Client: How does a helical binder grip a site that mixes exposed aromatic rings, glycine backbone and polar loops? The target is a YHS domain-containing protein from Alphaproteobacteria.

Target: MKRFAFAALAAISFGLPAFAGPQFVDQTGYAVSGYDVVAYRSLDQVAVGQPQAAAVPGRTDITAEYNGAKFAFFSEENRAKFLENPAYFVPQYDGHCAYGVSKGGKVPGNPNLWRIVDDRLYLNITKNVVSFWEEDIPGNINLAEGNWPGIEPKDASGNPIPNFTSSAPNN

Starting minibinder: MSELFKRIEQIDDPEIKFMLVLLLDVASKISKSPKFSDKEKKDKLKENFDDFKALIDFALEKKEQQ

Folding the sequences together gives this model.
Amino acid sequence: MKRFAFAALAAISFGLPAFAGPQFVDQTGYAVSGYDVVAYRSLDQVAVGQPQAAAVPGRTDITAEYNGAKFAFFSEENRAKFLENPAYFVPQYDGHCAYGVSKGGKVPGNPNLWRIVDDRLYLNITKNVVSFWEEDIPGNINLAEGNWPGIEPKDASGNPIPNFTSSAPNN
Amino acid sequence: MSELFKRIEQIDDPEIKFMLVLLLDVASKISKSPKFSDKEKKDKLKENFDDFKALIDFALEKKEQQ
Repeated sequence: MKRFAFAALAAISFGLPAFAGPQFVDQTGYAVSGYDVVAYRSLDQVAVGQPQAAAVPGRTDITAEYNGAKFAFFSEENRAKFLENPAYFVPQYDGHCAYGVSKGGKVPGNPNLWRIVDDRLYLNITKNVVSFWEEDIPGNINLAEGNWPGIEPKDASGNPIPNFTSSAPNN
Repeated sequence: MSELFKRIEQIDDPEIKFMLVLLLDVASKISKSPKFSDKEKKDKLKENFDDFKALIDFALEKKEQQ
């Protein structure tokens, strides 16, 4: 629990380098709806404006806990990679929609609407949101980074992804 | 329209309201986009409206379960 060690250190000092905000967990009981966060790095990423490959489901018998949430993995190898550096693999914004954060709020990220940018994993909530996030990825990330410190400590989204007709398939 | 307004008025969840605002922002951006043809705009606006309705239905269904 490396994040708890940081939290203990910050309780002594007034400058914690990072707070662990709550991870979004939906009705599956898993972070990222039980999709393997390591596996994204094995998928071929397509050009902006094209649909990405579907996320890889994790197994309920291959799990790890991080930031108060359970993550599932396709393989023991992926779980081992995750455990070596969990912060590297988890989606930005605690699994919330990156475009939503650029607009100042927490709403769920859809595991199938993903993109890796500068070695960081981002999720978005609908295909139309992806379209506008992708029109200016650096600008939207910059806005989200500015907003995130003020919203990170708030509760994670309390709703699952609605059954949107324009979304990639949900869990 | 009266039925839709009545359904919206029942929604108290601030997260769902933020999602509704997000979908309205997306509708505005679709309408103003220079990169989409008129047909593409129409198709995307229909999809966005269908998502808006699905979100309202979800919110009201959740409230009924409480």

Consultant: It must cover nonpolar surface without stranding polar groups. All structures and outcomes here are computed, not measured. The binder has 66 residues, so any higher number belongs to the target.

Client: In binder helix 2, Phe18 lies against target Gly100, Lys103, Gly104, Gly105 and Val107. In helix 3, Glu47 touches Ser166, and Asp51 hydrogen-bonds to Thr165 and Ser166. What happens to affinity with p.Phe18His, p.Glu47Asp and p.Asp51Glu?

Consultant: Predicted affinity falls. His18 keeps only Gly105, Asp47 grazes Asn128, and Glu51 moves to Thr126 and Asn163. Lost packing may contribute.

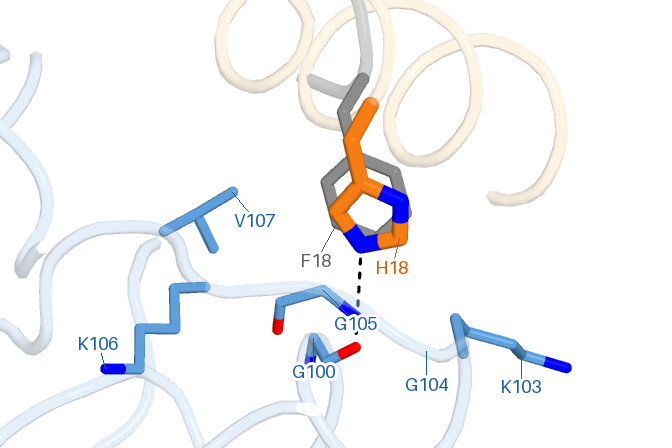
p.Phe18His near Gly105 and Val107, with the old side chain gray, the new orange and target residues blue. Each close-up shows one of several predicted models, with close polar atoms joined by dashes; the text counts only contacts that most of the models share.

Client: Loop residue Asp13 hydrogen-bonds to Asn159, while helix 2's Val26 and Lys29 rest on Phe132. What change is expected from p.Asp13Ser, p.Val26Lys and p.Lys29Arg?

Consultant: A large predicted decrease, with no reliable binding pose. Pushing charge against Phe132 at position 26 is one possible cause.

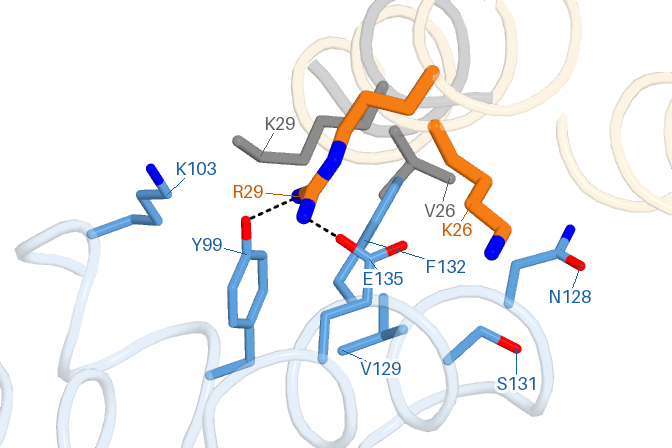
p.Val26Lys and p.Lys29Arg near Tyr99 and Phe132.

Client: Helix 2's Glu15 hydrogen-bonds to Gly158 and Asn159, Phe18 covers the glycines, and helix 3's Ala54 grazes Asn163 and Phe164. Are p.Glu15Ser, p.Phe18Tyr and p.Ala54Glu good or bad news?

Consultant: Good: predicted binding rises, making this the baseline. Tyr18 hydrogen-bonds to the Gly104 backbone, Glu54 reaches Pro162, and Ser15 barely meets Asn159. The first two may help, but none is isolated.

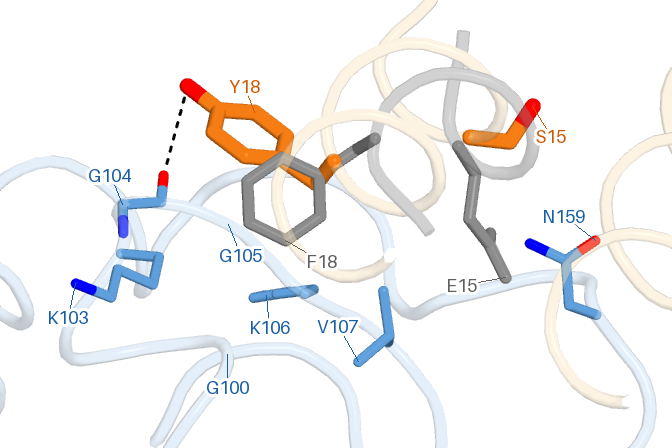
p.Phe18Tyr and p.Glu15Ser near Gly104 and Asn159.

Client: Helix 3's Phe58 leans on Asn159 and Pro160. What does p.Phe58Ala do to affinity?

Consultant: Predicted affinity rises, and the mutation is kept. Ala58 only brushes Pro160 and Pro162, but Ser15 gains hydrogen bonds to Ser157 and the Lys106 backbone, and Asp13 regains Asn159. Removing the ring probably lets the binder settle better against this loop.

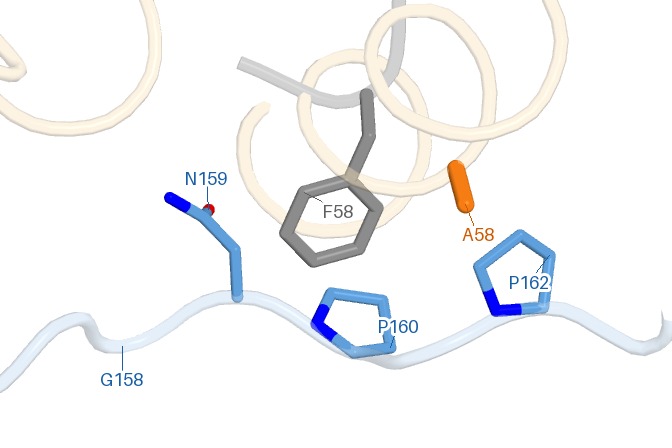
p.Phe58Ala beside Asn159, Pro160 and Pro162.

Client: Helix 2's Met19 touches Val107, Pro108 and Asn159. Asp51 hydrogen-bonds to Ser166, and Glu54 meets Pro162 and Phe164. What is expected from p.Met19Trp, p.Asp51Ile and p.Glu54Asn?

Consultant: A large drop in predicted affinity. Trp19 adds Ile125 and Pro162, but Ile51 loses the hydrogen bond, Asn54 disengages, and Ser15 loses Lys106 and Ser157. The added bulk may disturb those polar contacts.

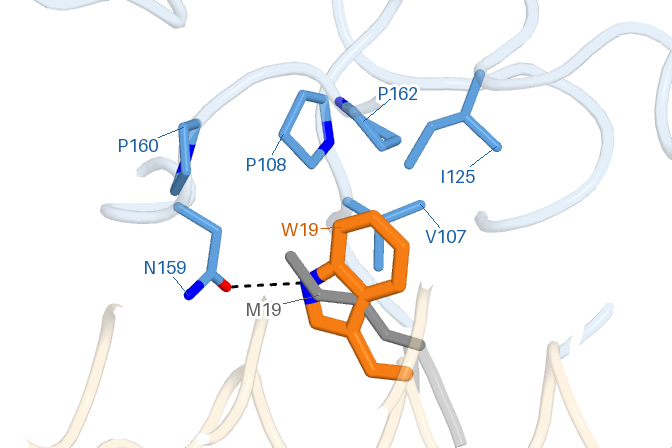
p.Met19Trp among Val107, Ile125 and Pro162.

Client: Ser15 hydrogen-bonds to Lys106, Ser157 and Asn159, Tyr18 to Gly104, and Asp51 to Ser166. Good or bad news with p.Ser15Tyr, p.Tyr18Asp and p.Asp51Leu?

Consultant: Very bad: modelled binding falls sharply. The pose shifts, with Tyr15 against Ser157 and Gly158, Asp18 bonded to the Lys106 backbone, and Leu51 on Pro162. Tyrosine may be too large for serine's niche.

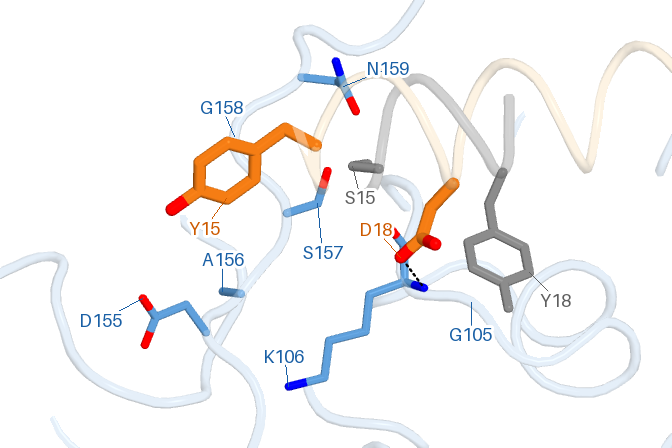
p.Ser15Tyr and p.Tyr18Asp near Lys106 and Ser157.

Client: Tyr18 covers Lys103 through Gly105, Glu47 hydrogen-bonds to Asn128, and helix 3's Leu55 contacts Ile125, Pro162 and Phe164. What happens with p.Tyr18Asp, p.Glu47Asp and p.Leu55His?

Consultant: Predicted affinity falls. Asp47 keeps Asn128, but Asp18 trades Gly104 for Lys106 and His55 loses Phe164. Polar histidine may suit that greasy patch poorly.

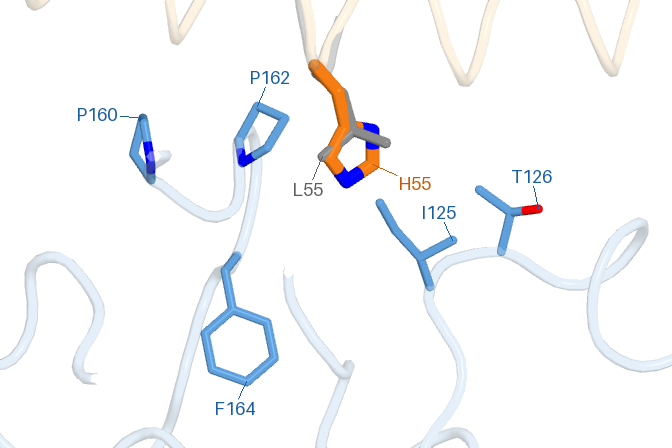
p.Leu55His near Ile125, Pro162 and Phe164.

Client: Tyr18 bonds to Gly104, Lys29 bonds to Tyr99 near like-charged Lys103, and helix 3's Lys63 has no steady partner. What is expected from p.Tyr18Glu, p.Lys29Trp and p.Lys63Thr?

Consultant: A decrease in computed affinity. Trp29 spreads over Ser131, Phe132 and Glu135 but gives up Tyr99, and Thr63 stays free. Glu18 bonds to the Lys106 backbone as Ser15 loses it, suggesting competition.

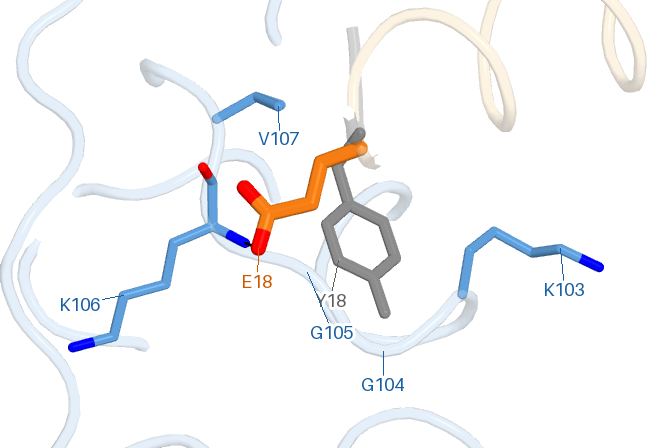
p.Tyr18Glu near Gly105 and Lys106.

Client: Lys29 contacts Tyr99 and Phe132, loop residue Lys35 pairs with Glu135, and Leu55 reaches Ile125, Pro162 and Phe164. Are p.Lys29Asp, p.Lys35Arg and p.Leu55Ile good or bad news?

Consultant: Bad: predicted binding suffers greatly. Arg35 preserves the salt bridge, but Asp29 loses Tyr99 and Ile55 retains only Pro162. Those losses may outweigh removing the repulsion from Lys103.

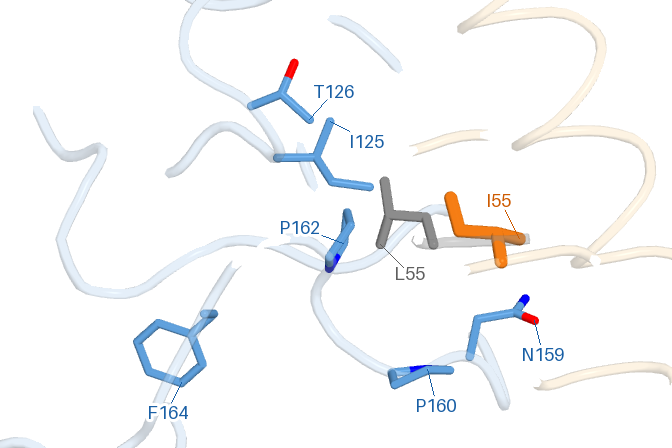
p.Leu55Ile near Ile125 and Pro162.

Client: Helix 1's Ile11 has no steady target contact, Met19 touches Val107, Pro108 and Asn159, and Asp51 bonds to Ser166. What happens with p.Ile11Thr, p.Met19Gln and p.Asp51Glu?

Consultant: Predicted affinity rises, and all three join the baseline. Thr11 stays free, Gln19 meets Val107 and Ile125 while bonding to Asn159, Glu51 bonds to Asn128, and Glu54 gains Asn163. Glutamine plausibly suits this mixed surface. Glu51 also appeared in a losing variant, so context may matter.

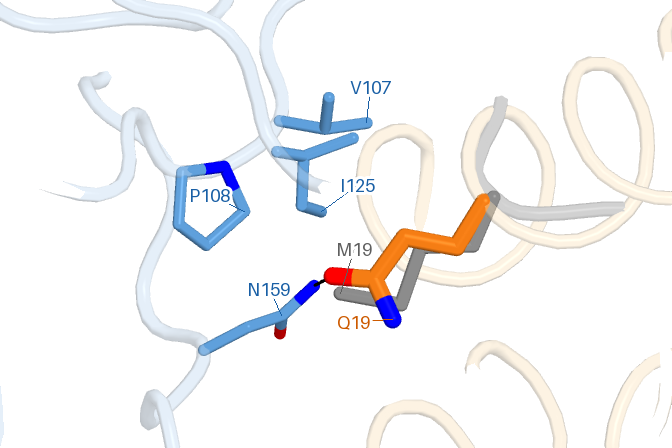
p.Met19Gln among Val107, Ile125 and Asn159.

Client: Helix 2's Ile16 just brushes Asn159. What is expected from p.Ile16Leu?

Consultant: No predicted change to speak of, so the baseline stays. Leucine is equally peripheral, and Asp13 replaces Gln19 in bonding to Asn159, perhaps an even trade.

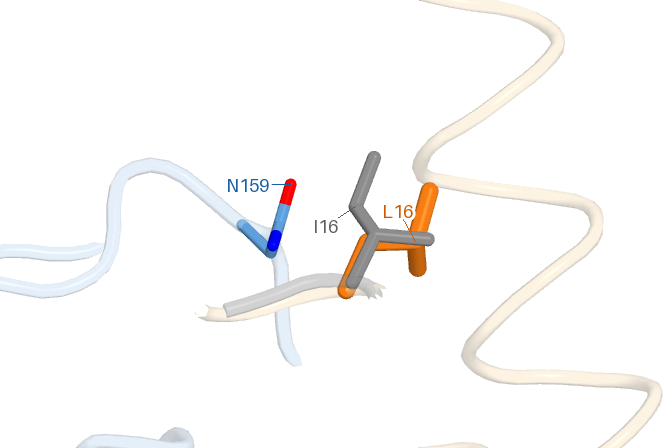
p.Ile16Leu beside Asn159.

Client: Helix 2's Ile30 rests on Phe132. Is p.Ile30Leu good or bad news?

Consultant: Neutral news for predicted binding, and it isn't kept. Leucine covers the same ring, which apparently accepts either shape.

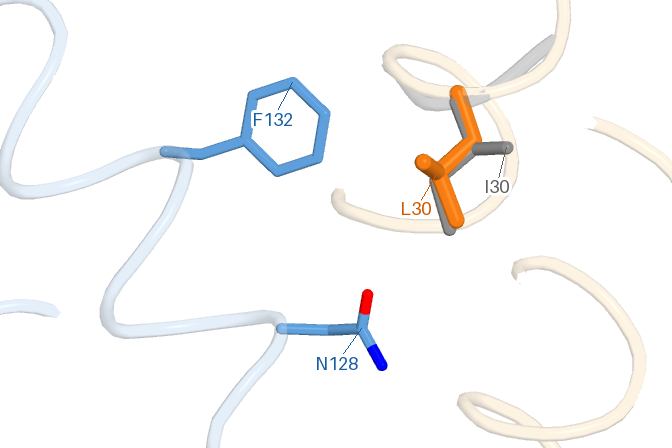
p.Ile30Leu near Asn128 and Phe132.

Client: Tyr18 lies on Gly104 and Gly105, bonding to the former's backbone. What happens with p.Tyr18Gln?

Consultant: Predicted affinity holds steady, so tyrosine stays. Glutamine bonds to the Gly100 and Lys103 backbones and touches Gly105 and Val107. A ring appears optional.

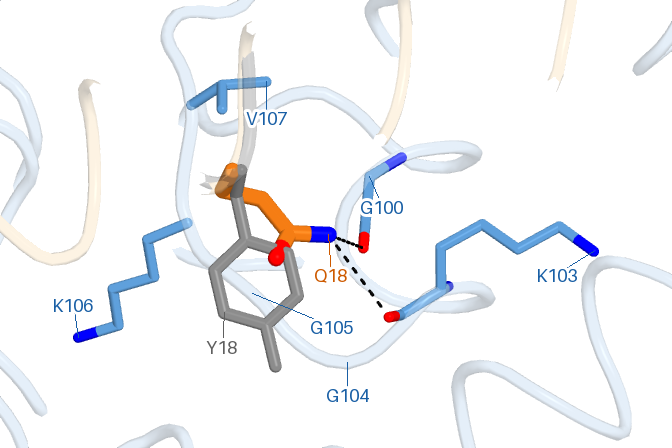
p.Tyr18Gln near Gly100, Lys103 and Val107.

Client: Tyr18 covers the glycines, helix 2's Leu22 sits on Tyr99, Gly100 and Lys103, and Lys35 pairs with Glu135. What is expected from p.Tyr18Lys, p.Leu22Glu and p.Lys35Glu?

Consultant: A steep predicted decrease, with no dependable pose. Glu22 would bury charge, Glu35 would repel Glu135, and Lys18 would approach Lys103. Any could be responsible.

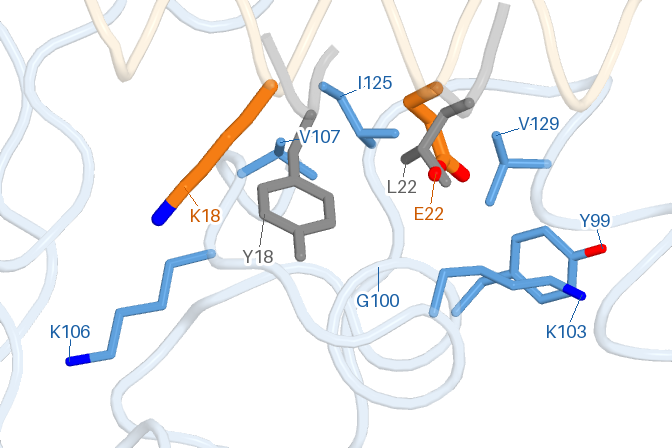
p.Leu22Glu and p.Tyr18Lys near Tyr99 and Lys103.

Client: Helix 1's Leu4 has no steady partner, Tyr18 bonds to Gly104, and Gln19 to Asn159. Good or bad news with p.Leu4Phe, p.Tyr18Met and p.Gln19Lys?

Consultant: Neither: modelled binding is about level, and the baseline stands. Phe4 stays free, Met18 covers Gly100, Lys103, Gly105 and Val107, and Lys19 retains Val107 and the Asn159 bond. Packing may replace tyrosine's hydrogen bond.

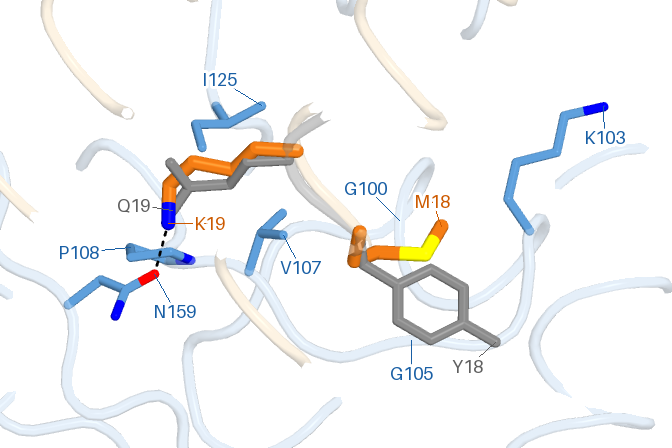
p.Tyr18Met and p.Gln19Lys near Val107 and Asn159.

Client: With Tyr18 still on Gly104 and Gly105, what does p.Tyr18Leu do?

Consultant: Predicted affinity holds steady, and it isn't adopted. Leucine contacts Gly100, Gly105, Lys106 and Val107, suggesting that nonpolar cover suffices.

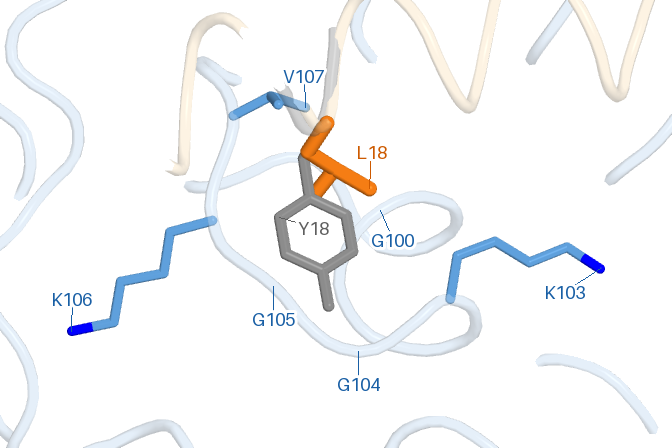
p.Tyr18Leu near Gly100, Gly105 and Val107.

Client: Which design comes out best?

Consultant: The baseline carrying p.Ile11Thr, p.Glu15Ser, p.Phe18Tyr, p.Met19Gln, p.Asp51Glu, p.Ala54Glu and p.Phe58Ala. It is predicted to bind far better than the start, with a confidently modelled interface.

Final sequence: MSELFKRIEQTDDPSIKYQLVLLLDVASKISKSPKFSDKEKKDKLKENFDEFKELIDAALEKKEQQ

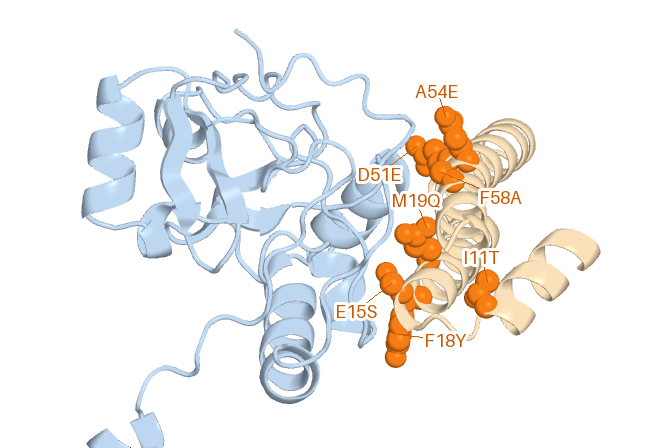
The final complex, with the target pale blue, the binder pale orange and changed side chains as orange spheres.

Client: What does this target want from a binder?

Consultant: The predictions favor a nonpolar core on helices 2 and 3: Leu22 on target Tyr99, Val26 and isoleucine or leucine at 30 on Phe132, and Phe52 and Leu55 on Ile125. Around it, they favor hydrogen bonds from small Ser15 to Lys106 and Ser157, Gln19 to Asn159, Lys29 to Tyr99, Glu47 and Glu51 to Asn128, and Glu54 to Asn163. Asp25 and Lys35 supply salt bridges to Lys103 and Glu135. Position 18 accepts several uncharged side chains, and alanine beats phenylalanine at 58.

They disfavor charge at 18, 22 or 26, an acid at 35, large rings at 15 or 19, greasy residues at 51, and replacing Lys29 or Leu55. Those warnings all come from combined mutations, so individual blame remains uncertain.